# Mutating an antibody Fv against an HPt domain-containing protein

Our target is an HPt domain-containing protein from Fibrobacter intestinalis: MLSLLERFLNKFAADRSIYEQLVKSLAEKDAKGALAASHSLKGMTANLSMLKLSELFARQVAFFRTDRFEEASAMMPEIDDEFHRMIVLIEE

We start from this antibody Fv: VH: EVQLVESGGGLVQPGRSLTLSCGASGFTFSKNSMHWVRQAPGKGLEWVSGISYHRNDTGYADSVKGRFIISRDNAKNSLYLHMRSLTAEDTALYYCAKDLFEYRSGPMLFGYWGQGTLVTVSS VL: QSVLTQPPSVSAAPGQKVAISCSGSTSKLRIRPISWYQQFPGTAPKLLLYDNNKRPSGIPDRFSGSKSGTSATLGITGLQTGDEAVYFCSTVDHRLKIALFGGGTKLTVL

The site is mostly helical. Its target residues include nonpolar V23, L26, A27 and M76, and acidic E20, D80, D81, E91 and E92. Binder residues carry HC or LC, for heavy or light chain, and numbering runs sequentially along each chain. Every structure and outcome here comes from computation, with nothing measured at the bench. Each step mutates the best design so far.

## Step 1: HC R to K at position 55; LC D to Y at 93, R to W at 95

Together, these mutations give a poorer predicted binder than the start. Neither design is placed reliably on the target, so contacts cannot tell us why.

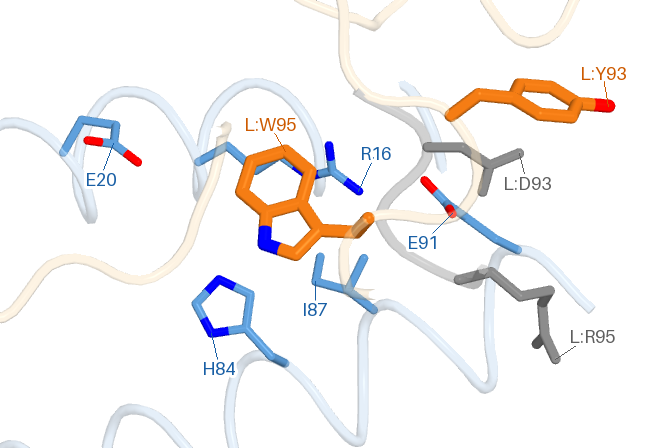
LC D to Y at 93 and R to W at 95 (old gray, new orange), with the old binder overlaid on the new pose and target R16, E20, H84, I87 and E91 in blue. Dashes in these pictures mark polar contacts in a single prediction; the discussion ignores those that don't recur across predictions.

## Step 2: HC S to A at position 105

Removing this CDR-H3 hydroxyl is predicted to impair binding. We again have no trustworthy pose to interpret, and we keep the starting design.

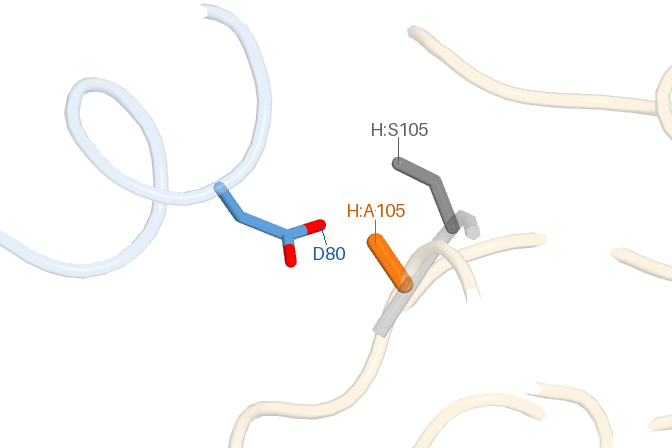
HC S to A at 105, with target D80.

## Step 3: LC P to D at position 33, Y to D at 50, K to Y at 54

This more acidic light chain underperforms the start in silico. Its placement is uncertain, which leaves the cause open.

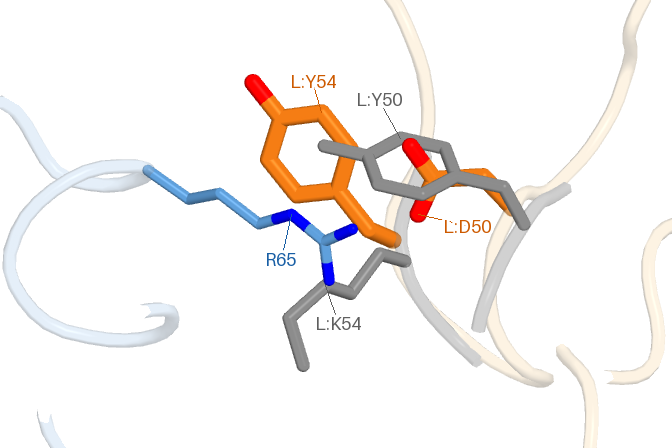
LC Y to D at 50 and K to Y at 54, with target R65 and the old binder overlaid on the new pose.

## Step 4: HC R to I at position 104

With isoleucine here, the modelled interaction gets far stronger. A credible pose emerges, in which HC I104 of CDR-H3 rests against target Y19, V23 and D80. A compact nonpolar side chain probably suits the tyrosine ring and valine better than arginine, whose charge is costly to bury. We carry it forward.

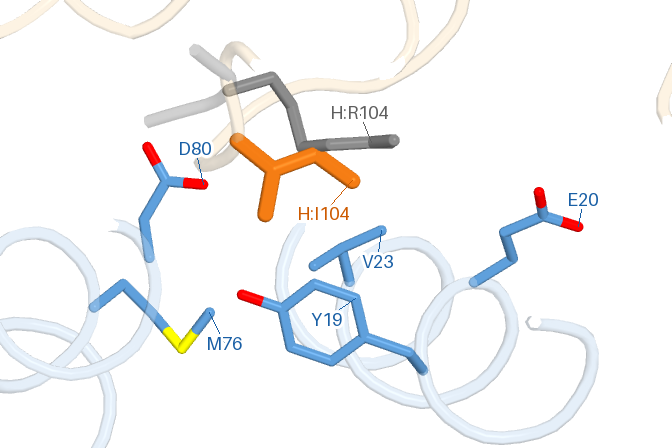
HC R to I at 104, with target Y19, E20, V23, M76 and D80.

## Step 5: HC Y to F at position 103; LC D to N at 93

Predicted affinity increases over the best design so far, and both mutations stay. HC F103 meets target V23, L26, A27 and M76 just as tyrosine does, but brings no hydroxyl to this greasy patch. In CDR-L3, LC D93 sits near target E91, acid beside acid, whereas neutral LC N93 makes no lasting contact. Easier burial, less repulsion or both could explain the gain.

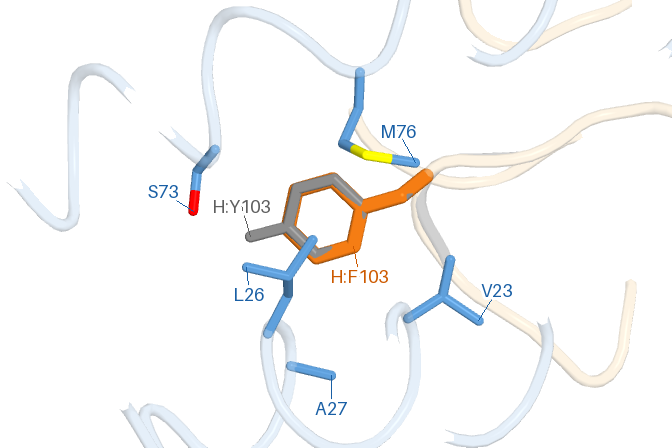
HC Y to F at 103, with target V23, L26, A27 and M76.

## Step 6: HC P to S at position 107; LC N to S at 53, K to R at 97

This trio is predicted to improve binding, so we adopt it. HC 107 and LC 53 have no consistent target contact before or after, and LC 97 leans on target H84 either way. Elsewhere, LC Y50 gains packing and a hydrogen bond with target E20, while HC I104 leaves target D80. The loops may settle differently, but we cannot credit any single mutation.

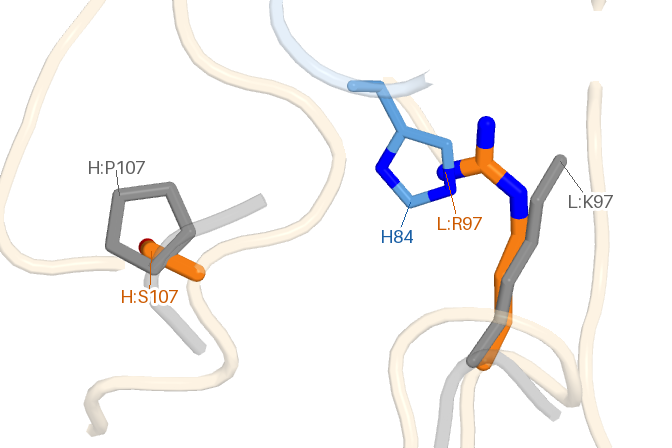
LC K to R at 97 and HC P to S at 107, with target H84.

## Step 7: HC F to Y at position 101; LC I to N at 31, R to N at 97

The modelled interaction gets weaker, so we stay with step 6. HC Y101 keeps phenylalanine's packing against target E20 and V23 and adds a hydrogen bond to that glutamate. But LC 31 goes from resting on target E91 to grazing it and I90, LC 97 lets go of target H84, and LC K54 loses its hydrogen bond to target S17. These losses plausibly outweigh the new bond.

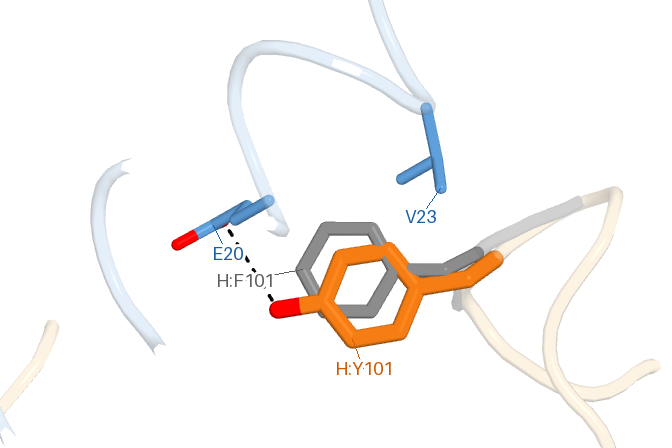
HC F to Y at 101, with target E20 and V23.

## Step 8: HC H to D at position 54; LC R to N at 97

Predicted affinity decreases sharply, and the pose becomes unreliable. Beforehand, HC H54 in CDR-H2 touches target P77 and hydrogen-bonds to D80 and D81, while LC R97 meets target H84. An aspartate facing those acids would likely be repelled. Since the pose survives LC N97 in step 7, HC D54 is our main suspect, although it is not tested alone.

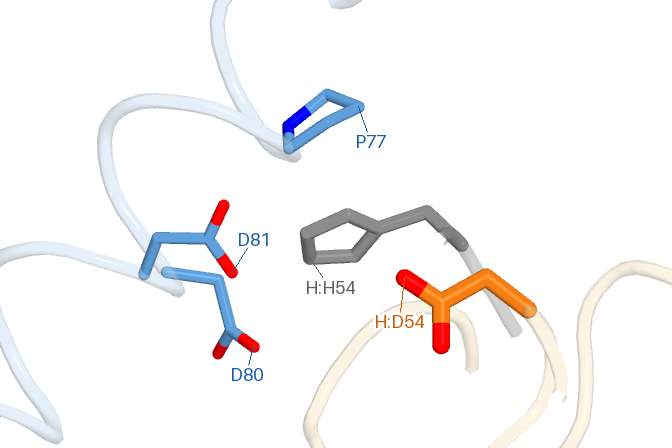
HC H to D at 54, with target P77, D80 and D81.

## Step 9: HC R to E at position 55

Reversing this charge is predicted to impair binding. HC R55 forms a salt bridge with target D81, whereas glutamate finds no stable partner, presumably because like charges repel. The neighbours shift too: HC Y53 takes over target P77 from HC H54, and acidic HC D57 ends up near target D81.

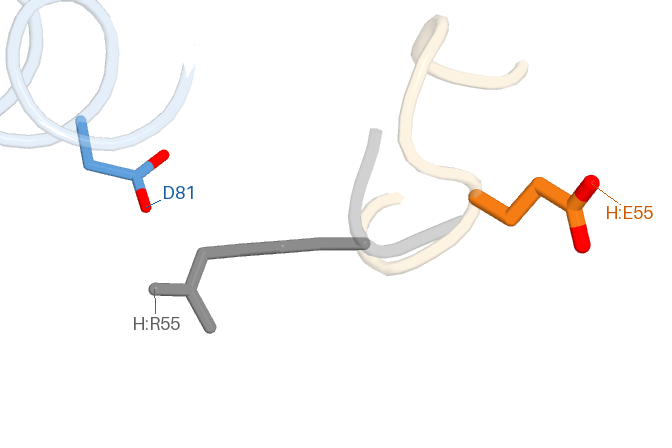
HC R to E at 55, with target D81.

## Step 10: HC F to N at position 101, I to L at 104, S to K at 105

This CDR-H3 underperforms the best design so far in silico. HC N101 trades packing on target E20 and V23 for a hydrogen bond to the glutamate. HC L104 retains target Y19 and V23 and adds a backbone hydrogen bond to D80. HC K105 lies against target D80 and H84 and forms a salt bridge with D81, but gives up serine's hydrogen bonds to D80.

Meanwhile, HC H54 loses its bond to target D80, and HC F103 leaves target L26. The new polar contacts apparently cannot make up for the disturbed fit.

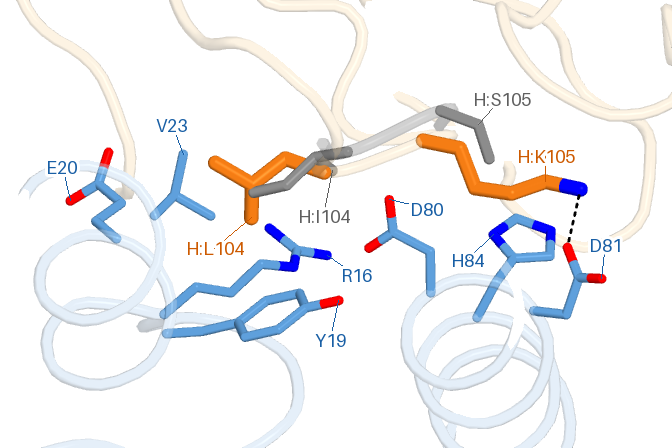
HC I to L at 104 and S to K at 105, with target Y19, V23, D80, D81 and H84.

## Step 11: HC F to G at position 103; LC I to K at 31

We get a far poorer predicted binder. Phenylalanine covers target V23, L26, A27 and M76, while glycine only brushes D80, and HC F101 also slips off target V23. LC 31 moves from target E91 to N10 and I90, hydrogen-bonding to the latter's backbone. Uncovering the nonpolar patch is probably the larger cost, though the lysine may contribute.

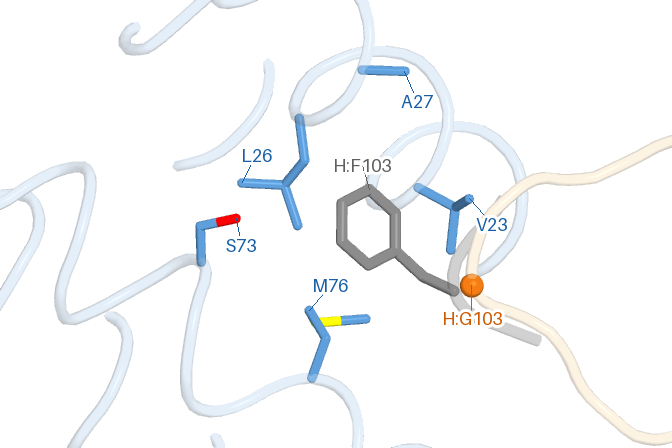
HC F to G at 103, with target V23, L26, A27 and M76.

## Step 12: LC I to V at position 31, R to K at 95, I to V at 98

Predicted affinity stays about level, and none of these is kept. LC V31 still touches target E91, and LC K95 preserves arginine's packing on target V88 and salt bridge with E92. LC 98 has no persistent contact in either form.

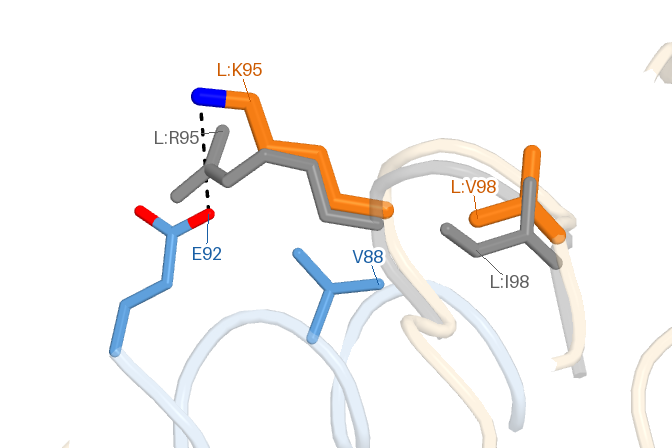
LC R to K at 95 and I to V at 98, with target V88 and E92.

## Step 13: LC I to V at position 31, R to K at 95

This pair roughly ties the best design so far in silico. LC V31 keeps target E91, and LC K95 lies against target V88 and E92 without the salt bridge. That bridge may therefore contribute little.

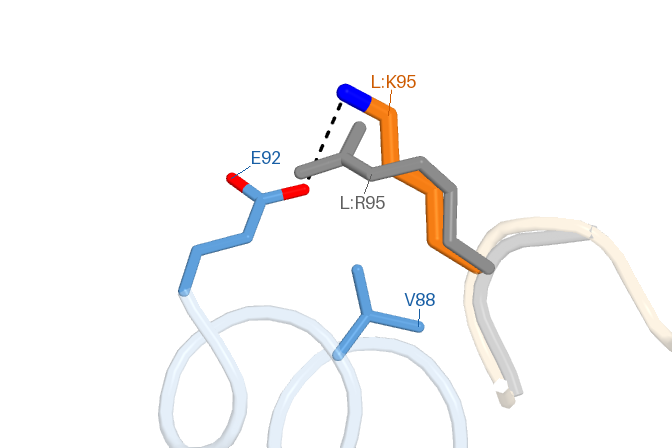
LC R to K at 95, with target V88 and E92.

## Step 14: LC I to V at position 31, Y to D at 50

Here the modelled interaction weakens. LC V31 holds target E91 and adds L9. Framework residue LC 50, however, exchanges its packing and hydrogen bond with target E20 for a like-charge encounter, and LC D51 loses its salt bridge to target R16. With valine tolerated in steps 12 and 13, the new aspartate is the likelier cause.

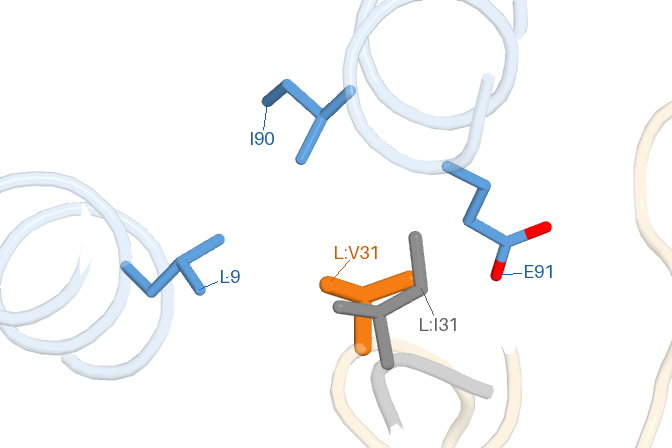
LC I to V at 31, with target L9, I90 and E91.

## Step 15: LC R to K at position 95

Lysine alone leaves predicted binding essentially unchanged. Like arginine, it contacts target V88 and pairs with E92, so either long, positive side chain seems to serve.

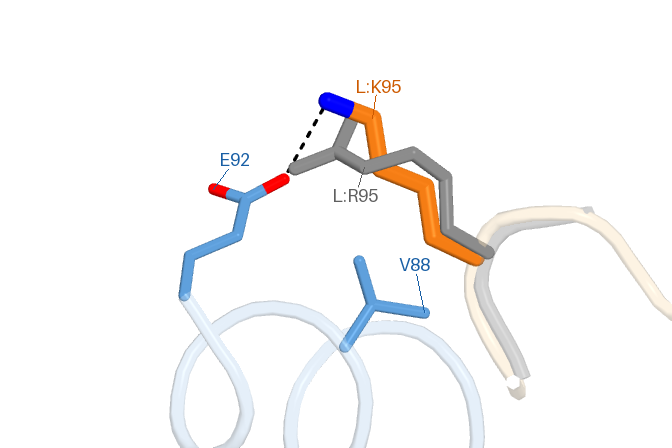
LC R to K at 95, with target V88 and E92.

## Step 16: HC G to A at position 111; LC I to V at 31

The modelled interaction is about as strong as before. Neither residue at HC 111 engages the target steadily, and LC 31 stays against target E91.

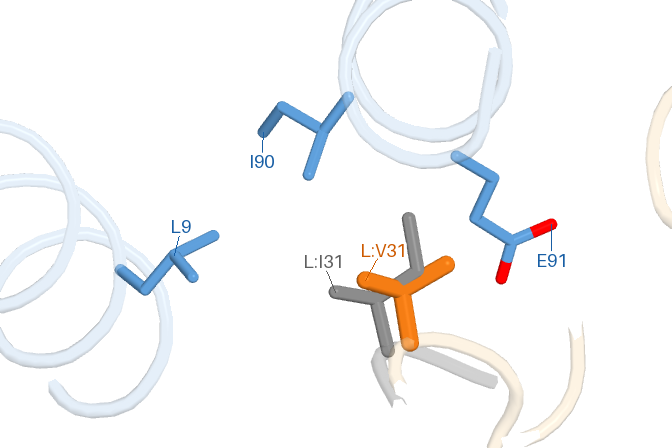
LC I to V at 31, with target L9, I90 and E91.

## Step 17: HC N to G at position 56

Dropping this side chain makes little difference to predicted affinity. The position has no regular target partner before or after. HC F103 loses touch with target A27, at no evident cost.

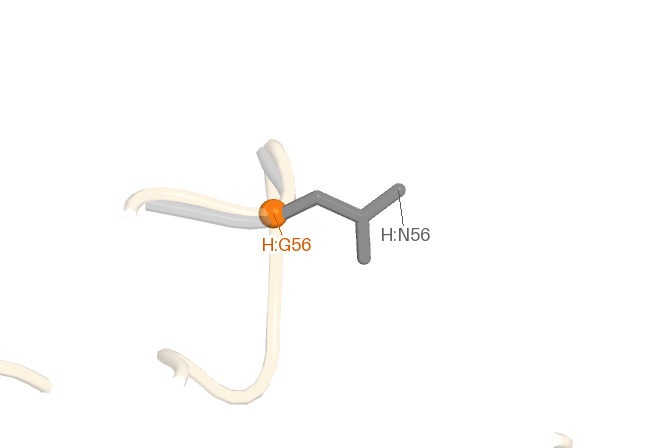
HC N to G at 56, with no target residue near enough to draw.

## Step 18: LC I to V at position 31

Valine alone performs on a par with isoleucine in silico. It still meets target E91, although LC R32 loses its salt bridge there. This supports reading LC D50 as the problem in step 14.

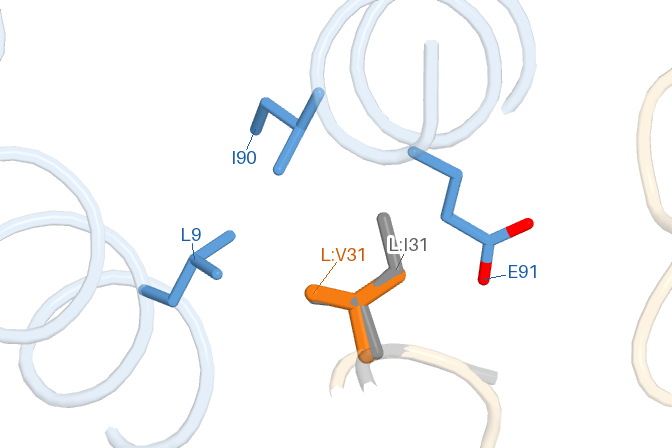
LC I to V at 31, with target L9, I90 and E91.

## The resulting design and what this target wants

The best design overall comes from step 6 and is a far better predicted binder than the start: VH: EVQLVESGGGLVQPGRSLTLSCGASGFTFSKNSMHWVRQAPGKGLEWVSGISYHRNDTGYADSVKGRFIISRDNAKNSLYLHMRSLTAEDTALYYCAKDLFEFISGSMLFGYWGQGTLVTVSS VL: QSVLTQPPSVSAAPGQKVAISCSGSTSKLRIRPISWYQQFPGTAPKLLLYDNSKRPSGIPDRFSGSKSGTSATLGITGLQTGDEAVYFCSTVNHRLRIALFGGGTKLTVL

Its interface is confidently modelled, and its new residues are HC F103, I104 and S107, and LC S53, N93 and R97.

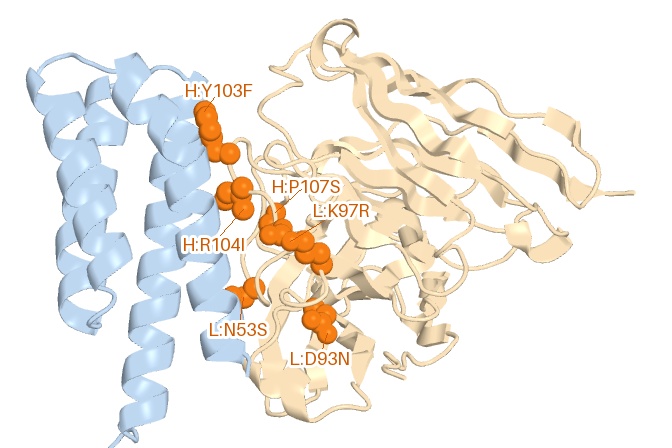
The final complex, with the target pale blue, the binder pale orange and the mutated side chains as orange spheres.

The predictions favor nonpolar CDR-H3 side chains around target V23: phenylalanine at HC 101 and 103, and isoleucine at HC 104, the one gain traced to a single mutation. At target D80 and D81, they favor hydrogen-bond donors and positive charge, supplied by HC H54, S105 and R55.

On the light chain, they favor LC Y50 against target E20 and a long basic residue at LC 97 against target H84, though both readings rest on combined mutations. LC 31 accepts isoleucine or valine, and LC 95 arginine or lysine. LC H94, never mutated, spans target H84, I87 and E91.

Finally, the predictions argue against acids facing the target's acids, most directly at HC 55 and probably at HC 54, LC 50 and LC 93. They also discourage stripping the aromatic rings from CDR-H3, even in exchange for a hydrogen bond.